# Designing a minibinder against GX910_06695

An exposed protein surface built from strands poses a double chemical problem. Its backbone needs precisely aligned hydrogen-bond partners, while its nonpolar side chains need covering without stranding nearby charges away from water. The site considered here, on the putative regulatory protein GX910_06695 from Bacillota, mixed methionines, isoleucines and tyrosines with polar and charged residues.

Target sequence, possibly one domain of the protein: MDYEMIAIGYGNYIAKARVIAVVTADSAPARRMIQDARDRASLIDATGGRKTRAVIVMDSDHVILSAMKPDAITAVPDCAESYTEDGDVG

Starting binder, 68 residues: SDNEKIVALVARVLGRRFSSREEIRAALADYARELGVSDAILDRAVDVVLENQRRGYLGLLINLPPPQ

Backbone model:
Amino acid sequence: MDYEMIAIGYGNYIAKARVIAVVTADSAPARRMIQDARDRASLIDATGGRKTRAVIVMDSDHVILSAMKPDAITAVPDCAESYTEDGDVG
Amino acid sequence: SDNEKIVALVARVLGRRFSSREEIRAALADYARELGVSDAILDRAVDVVLENQRRGYLGLLINLPPPQ
């Protein structure tokens, strides 16, 4: 079975199994996470230059920024297509 | 879509490190055949694996550059 991947916009996909947390970008914890990741050069900007709406924390200590809302990121992938063997969670 | 197939190929080897493009291509060959993808799509997937490895994504993220 291949990794389950989550689309986070602009050609970027992340491994679902490695996501620790998805939080709104405008919260105090999110702002701290972003700054900390920037300080250690572990910040990945996946927003395509658009407003950051979600901050994604990975189990590798990386922080990934997305212009998609947290709800959209945690929603069921592939809701329109059924080409995975285990079916969609929907 | 071509992007979904490229993501599937890259996800197959996510987190693995390779020493060369040839190793990556060989690791993807069977799955590429299973998906029925063109050599162009396979080559794009190989490039994505190599570039993502160079960037230190370490199996975190797949970034697909725009087609050329």
């Amino acid at each position: 079975m291949d990794y389950e991947m989550i689309a986070i916009g602009y050609g970027n996909y992340i491994a679902k199994a490695r996501v620790i947390a998805v939080v709104t970008a405008d919260s105090a914890p999110a702002r701290r996470m972003i700054q900390d990741a920037r300080d250690r050069a572990s910040l990945i900007d996946a927003t395509g230059g658009r407003k950051t709406r979600a901050v994604i924390v990975m189990d590798s200590d990386h922080v990934i920024l997305s212009a998609m809302k947290p709800d959209a990121i945690t929603a069921v992938p592939d809701c329109a297509e059924s080409y995975t063997e285990d079916g969609d969670v929907g | 879509s071509d992007n979904e197939k490229i993501v599937a190929l890259v996800a197959r080897v996510l987190g693995r490190r390779f020493s060369s493009r040839e190793e990556i291509r060989a690791a993807l060959a069977d799955y590429a055949r299973e998906l029925g993808v063109s050599d162009a799509i396979l080559d794009r997937a190989v490039d994505v694996v190599l570039e993502n490895q160079r960037r230190g994504y370490l199996g975190l993220l797949i970034n697909l550059p725009p087609p050329q």

All structures and binding effects were computed with a model, not measured. Each mutant was compared with its parent, the best design up to that point.

Initially, the binder's first helix and the following loop lay against target Asp2, Tyr3, Met5 and Tyr13. Near its C-terminus, binder Leu60, Ile62 and Leu64 paired their backbones with target Ala15, Tyr13 and Gly11, respectively.

## The loops around binder positions 14 and 60

Following two edits, valine in place of Leu58 and asparagine in place of Gly59, predicted binding was reduced. In the parent, Leu58 made a backbone hydrogen bond to target Arg18, and Gly59 grazed target Ala15 and Arg18. The mutant could not be placed reliably, and neither edit could be blamed individually.

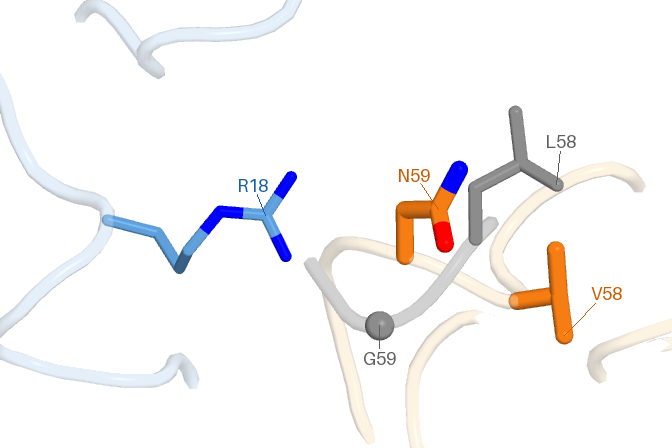
Valine in place of Leu58 and asparagine in place of Gly59 near target Arg18, with old side chains gray, new ones orange and target residues blue. In every panel, a dashed line is a polar contact in that particular model; the discussion ignores those that don't recur across predictions.

When it came to tyrosine in place of Leu14 with arginine in place of Tyr57, modelled binding got worse. Binder Leu14 had rested against target Tyr3 and Met5, and binder Tyr57 against target Ile44. Added polarity may have disturbed either patch, but no dependable complex emerged to show it.

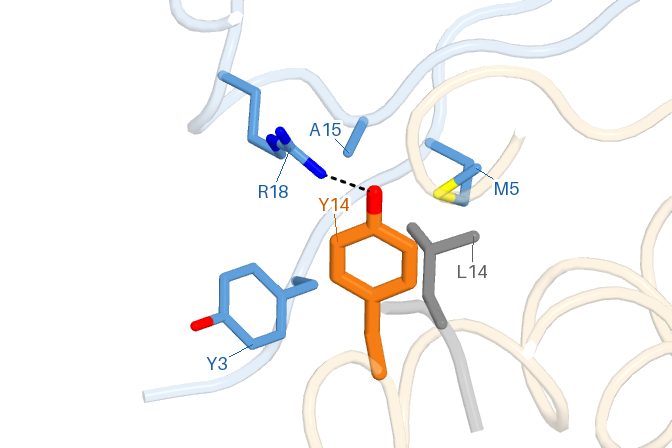
Tyrosine in place of Leu14, with target Tyr3, Met5, Ala15 and Arg18.

The computation for arginine in place of Leu14 gave weaker binding. The mutant's position was uncertain, although a charged group plausibly suited target Tyr3 and Met5 less well than leucine had.

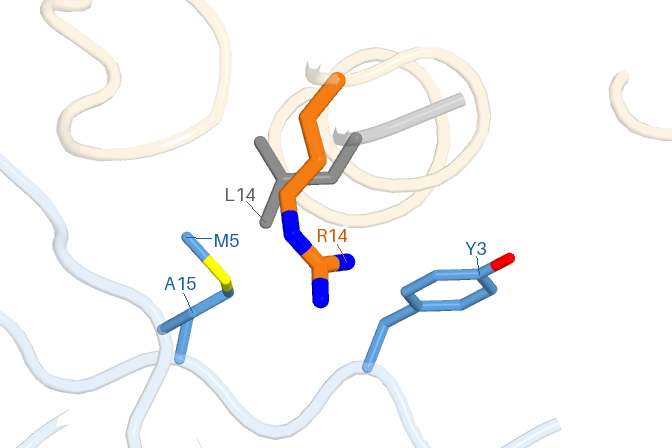
Arginine in place of Leu14, with target Tyr3, Met5 and Ala15.

Predicted binding with phenylalanine in place of Leu60 improved greatly. The residue kept its backbone bond to target Ala15 and its packing against target Arg18, Met58 and His62, while exchanging target Ser60 for Ile44 and Ile64. The larger ring probably filled this hydrophobic patch more completely. Next door, binder Leu61 switched from target Ile14 to Ile44. This mutant became the parent.

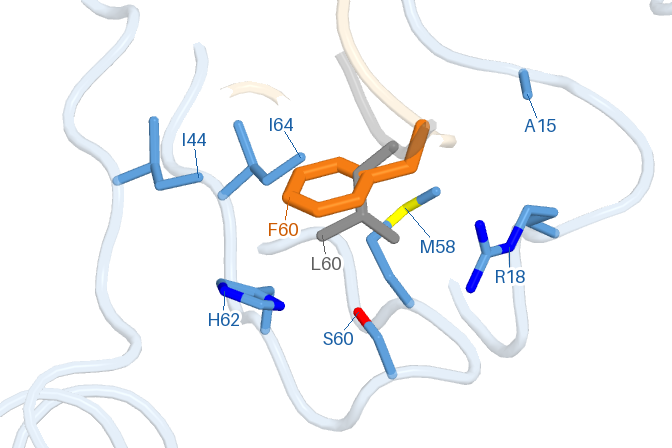
Phenylalanine in place of Leu60, with target Ala15, Arg18, Ile44, Met58, Ser60, His62 and Ile64.

## The binder's strand and the surrounding contacts

Methionine in place of both Asn3 and Ile62 was a major predicted setback. Binder Asn3 had only brushed target Tyr13, whereas Ile62 paired with that residue's backbone and covered target Met5. Losing a strand-favoring isoleucine may have mattered, but the edits came together and gave no trustworthy structure.

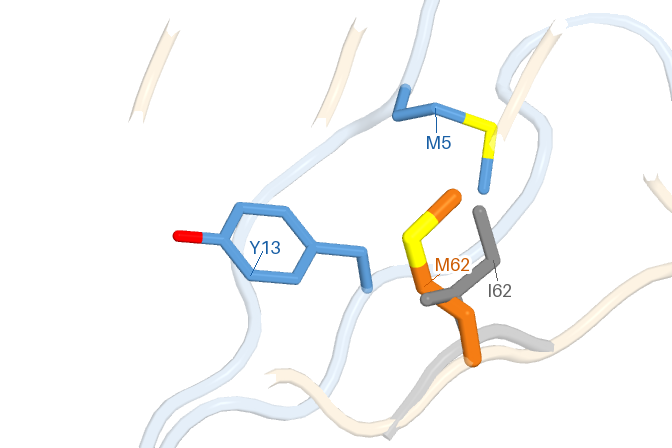
Methionine in place of Ile62, with target Met5 and Tyr13.

Following the edit to alanine in place of Leu64, predicted binding was sharply reduced. The leucine had leaned on target Tyr13 while bonding to the backbone of target Gly11. The mutant had no clear placement. Since alanine can make the same backbone bond, the loss suggested that side-chain packing held this end down.

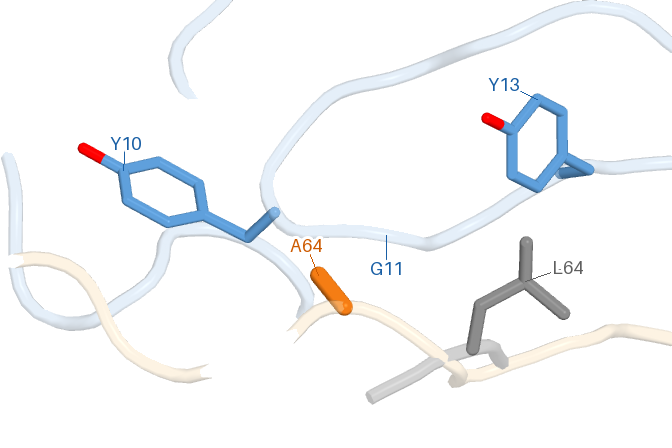
Alanine in place of Leu64, laid onto the parent's pose, with target Tyr10, Gly11 and Tyr13.

As for aspartate in place of Phe60, modelled binding got much worse. No convincing arrangement was found. A small carboxylate would cover less of target Ile44, Met58 and Ile64 than the ring did, and would be costly to remove from water.

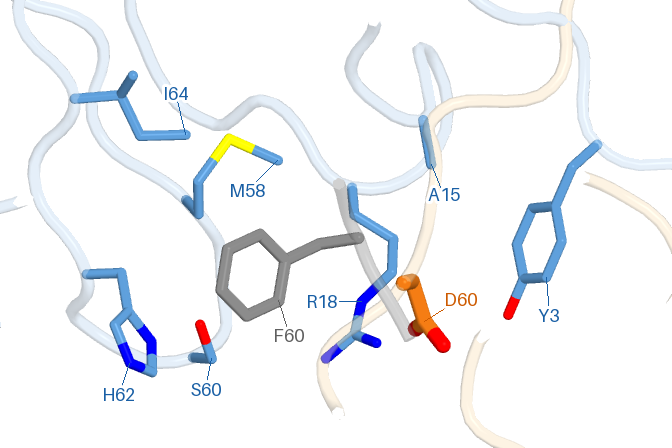
Aspartate in place of Phe60, laid onto the parent's pose, with target Ala15, Arg18, Met58, His62 and Ile64.

Weaker binding was computed for phenylalanine in place of Leu14. The ring retained target Tyr3 and Met5 and also reached target Ala15, but binder Phe60 lost its backbone bond to Ala15 and its contact with target Ile64. Extra bulk here apparently unsettled a neighboring anchor.

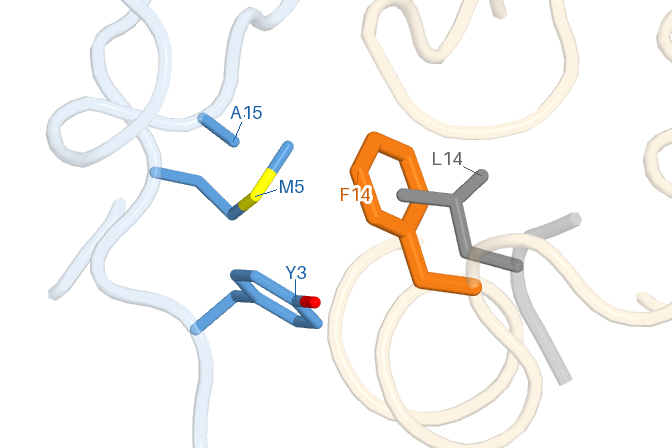
Phenylalanine in place of Leu14, with target Tyr3, Met5 and Ala15.

Predicted binding with serine in place of Leu64 deteriorated. A backbone hydrogen bond to target Asn12 replaced the contacts with target Gly11 and Tyr13, and the binder shifted. Its Tyr57 and Asn63 gained contacts, but its Gly59, Phe60 and Ile62 lost interactions with target Arg18, Ala15 and Met5, respectively. This again suggested that the leucine kept the segment aligned.

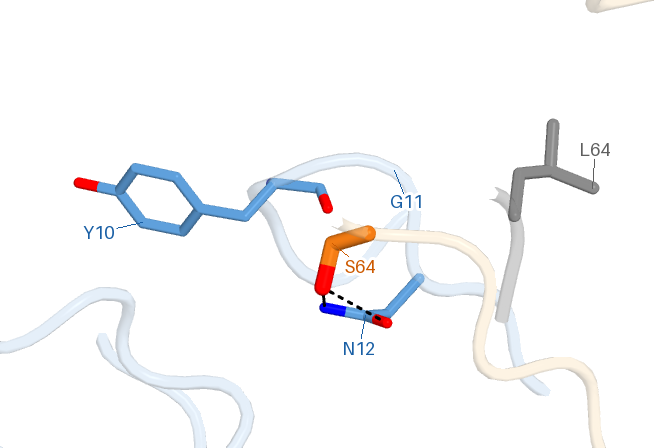
Serine in place of Leu64, with the parent laid onto the new pose, near target Tyr10, Gly11 and Asn12.

Phenylalanine in place of Leu61 together with glutamate in place of Leu64 was predicted to be a large setback. The leucines had touched target Ile44 and Tyr13, respectively, and the new contacts could not be established. Earlier losses at binder position 64 made glutamate the natural suspect, though this pair could not prove it.

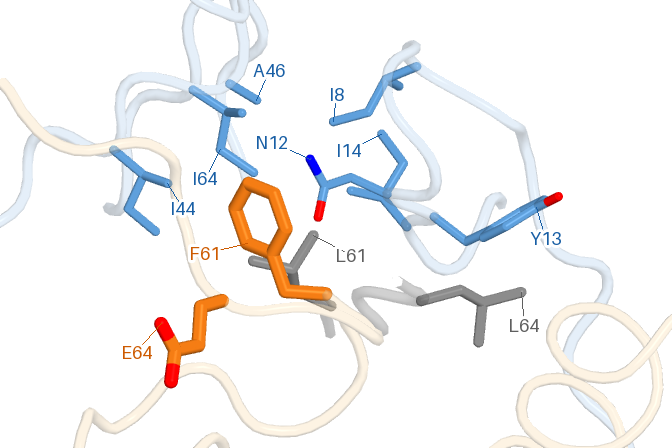
Phenylalanine in place of Leu61 and glutamate in place of Leu64, with target Asn12, Tyr13, Ile14 and Ile44.

## Across the target's strands, from His62 to Met5

The computation for proline in place of Leu58 gave much tighter binding. In this parent the leucine only skimmed target Arg18, whereas proline settled against target Ile44 and His62. Binder Gly59 lost its backbone bond to Arg18, apparently an affordable price. Proline also restricts backbone rotation, which may have helped shape the loop. The new parent carried Pro58 and Phe60.

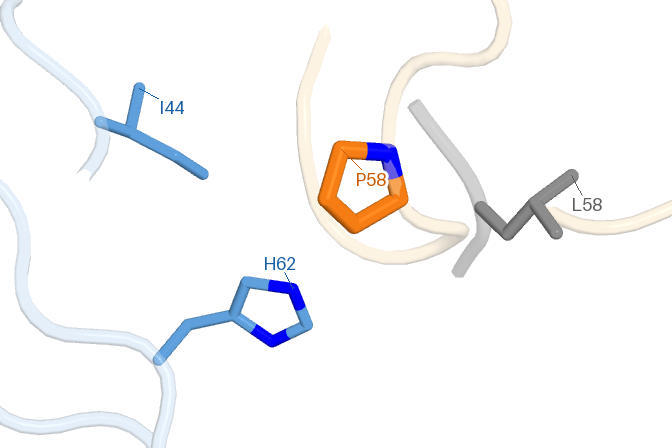
Proline in place of Leu58, with target Ile44 and His62.

Modelled binding with phenylalanine in place of Ile62 deteriorated. The residue kept its contact with target Met5 and its backbone bond to target Tyr13, and added packing against Tyr13. Binder Asn63 also gained a hydrogen bond to the backbone of target Tyr10. These contacts did not explain the decline.

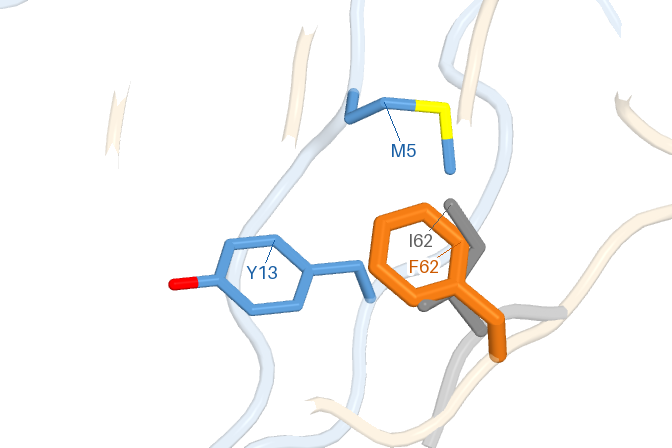
Phenylalanine in place of Ile62, with target Met5 and Tyr13.

With valine in place of Ala11 and asparagine in place of Leu64, far weaker binding was computed. Binder Ala11 had sat against target Met5, and Leu64 against target Tyr13. Valine might have crowded the first contact and polar asparagine weakened the second, but the mutant's placement was unreliable and the effects were inseparable.

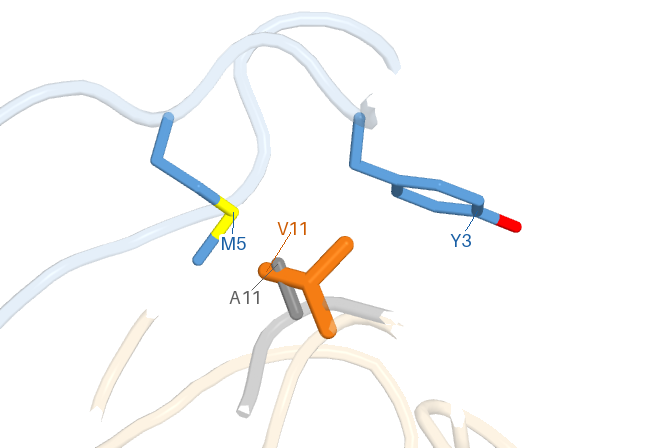
Valine in place of Ala11, with target Tyr3 and Met5.

Predicted binding after restoring leucine in place of Phe60 deteriorated severely. The ring's packing and the backbone bond to target Ala15 gave way to glancing contacts with target Tyr13, Ile14, Ile44 and Ile64. Even with binder Pro58 present, hydrophobicity alone seemed insufficient without the ring's size and shape.

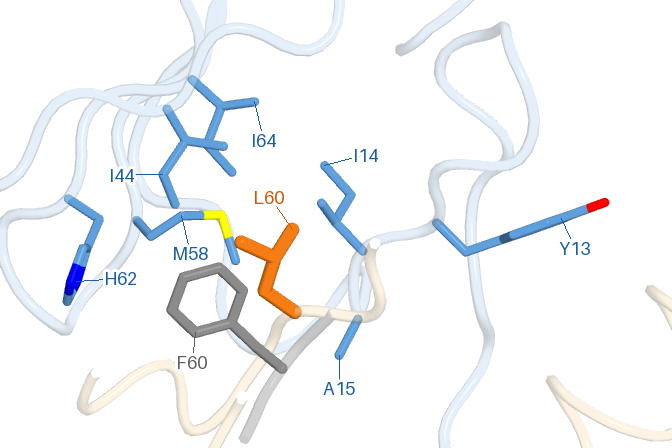
Leucine in place of Phe60, with target Tyr13, Ile14, Ala15, Ile44, Met58, His62 and Ile64.

Lysine in place of Phe60 with threonine in place of Leu61 was a severe predicted setback. In this parent, Phe60 filled the patch around target Met58, and Leu61 lay against target Ile14. No credible complex emerged, perhaps because both edits put polar groups where nonpolar surfaces had met.

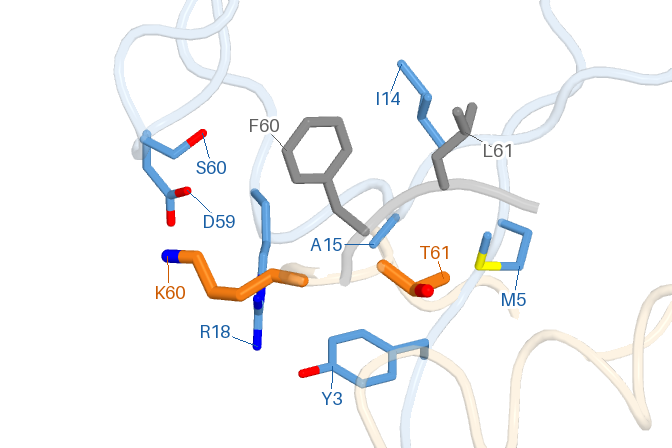
Lysine in place of Phe60 and threonine in place of Leu61, laid onto the parent's pose, with target Tyr3, Met5, Ile14, Ala15 and Arg18.

Following the edits to aspartate in place of Gly59 and phenylalanine in place of Leu61, predicted binding was enhanced. Glycine had scarcely met target Arg18, whereas aspartate formed a salt bridge with it. Phenylalanine kept the leucine's contact with target Ile14 and added target Asn12 and Ile44. Charge pairing, broader packing or both may have helped, and both edits were kept. The result also strengthened the suspicion that glutamate had spoiled the earlier mutant containing Phe61.

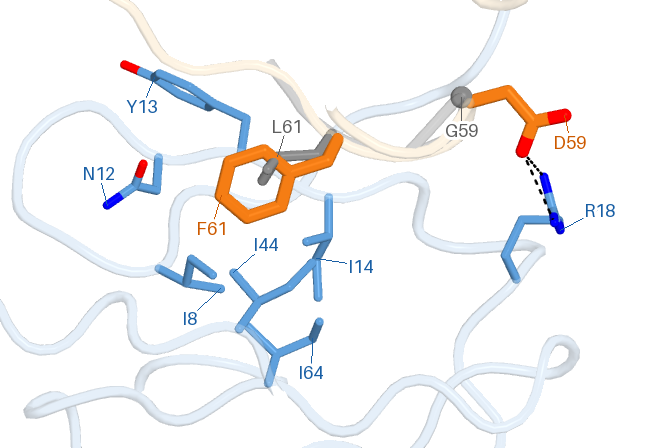
Aspartate in place of Gly59 and phenylalanine in place of Leu61, with target Asn12, Ile14, Arg18 and Ile44.

## The whole interface

The best design combined Pro58, Asp59, Phe60 and Phe61, and its predicted binding was far better than that of the starting binder.

Final sequence: SDNEKIVALVARVLGRRFSSREEIRAALADYARELGVSDAILDRAVDVVLENQRRGYPDFFINLPPPQ

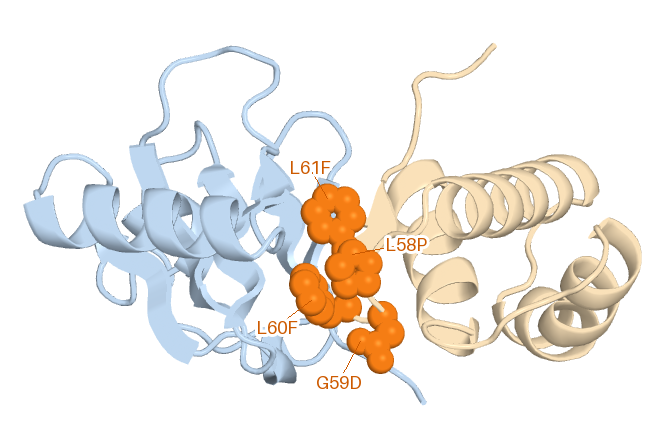
The final complex, with the target pale blue, the binder pale orange and side chains that differ from the start as orange spheres.

The predictions favored a binder segment whose backbone paired with target Ala15, Tyr13 and Gly11, held by well-fitted nonpolar side chains. The clearest preferences were for an aromatic ring at binder position 60, proline at 58 and leucine at 64. Aspartate at 59, facing target Arg18, and phenylalanine at 61 were favored as a pair. Binder Val7, Ala11, Leu14 and Ile62 covered target Met5, while binder Arg12 and Asn63, never edited, made polar links to target Asp2 and Asn12.

The predictions disfavored charge or a smaller side chain at binder position 60, small or polar residues at 64, arginine at 14, and extra aromatic bulk at 14 or 62.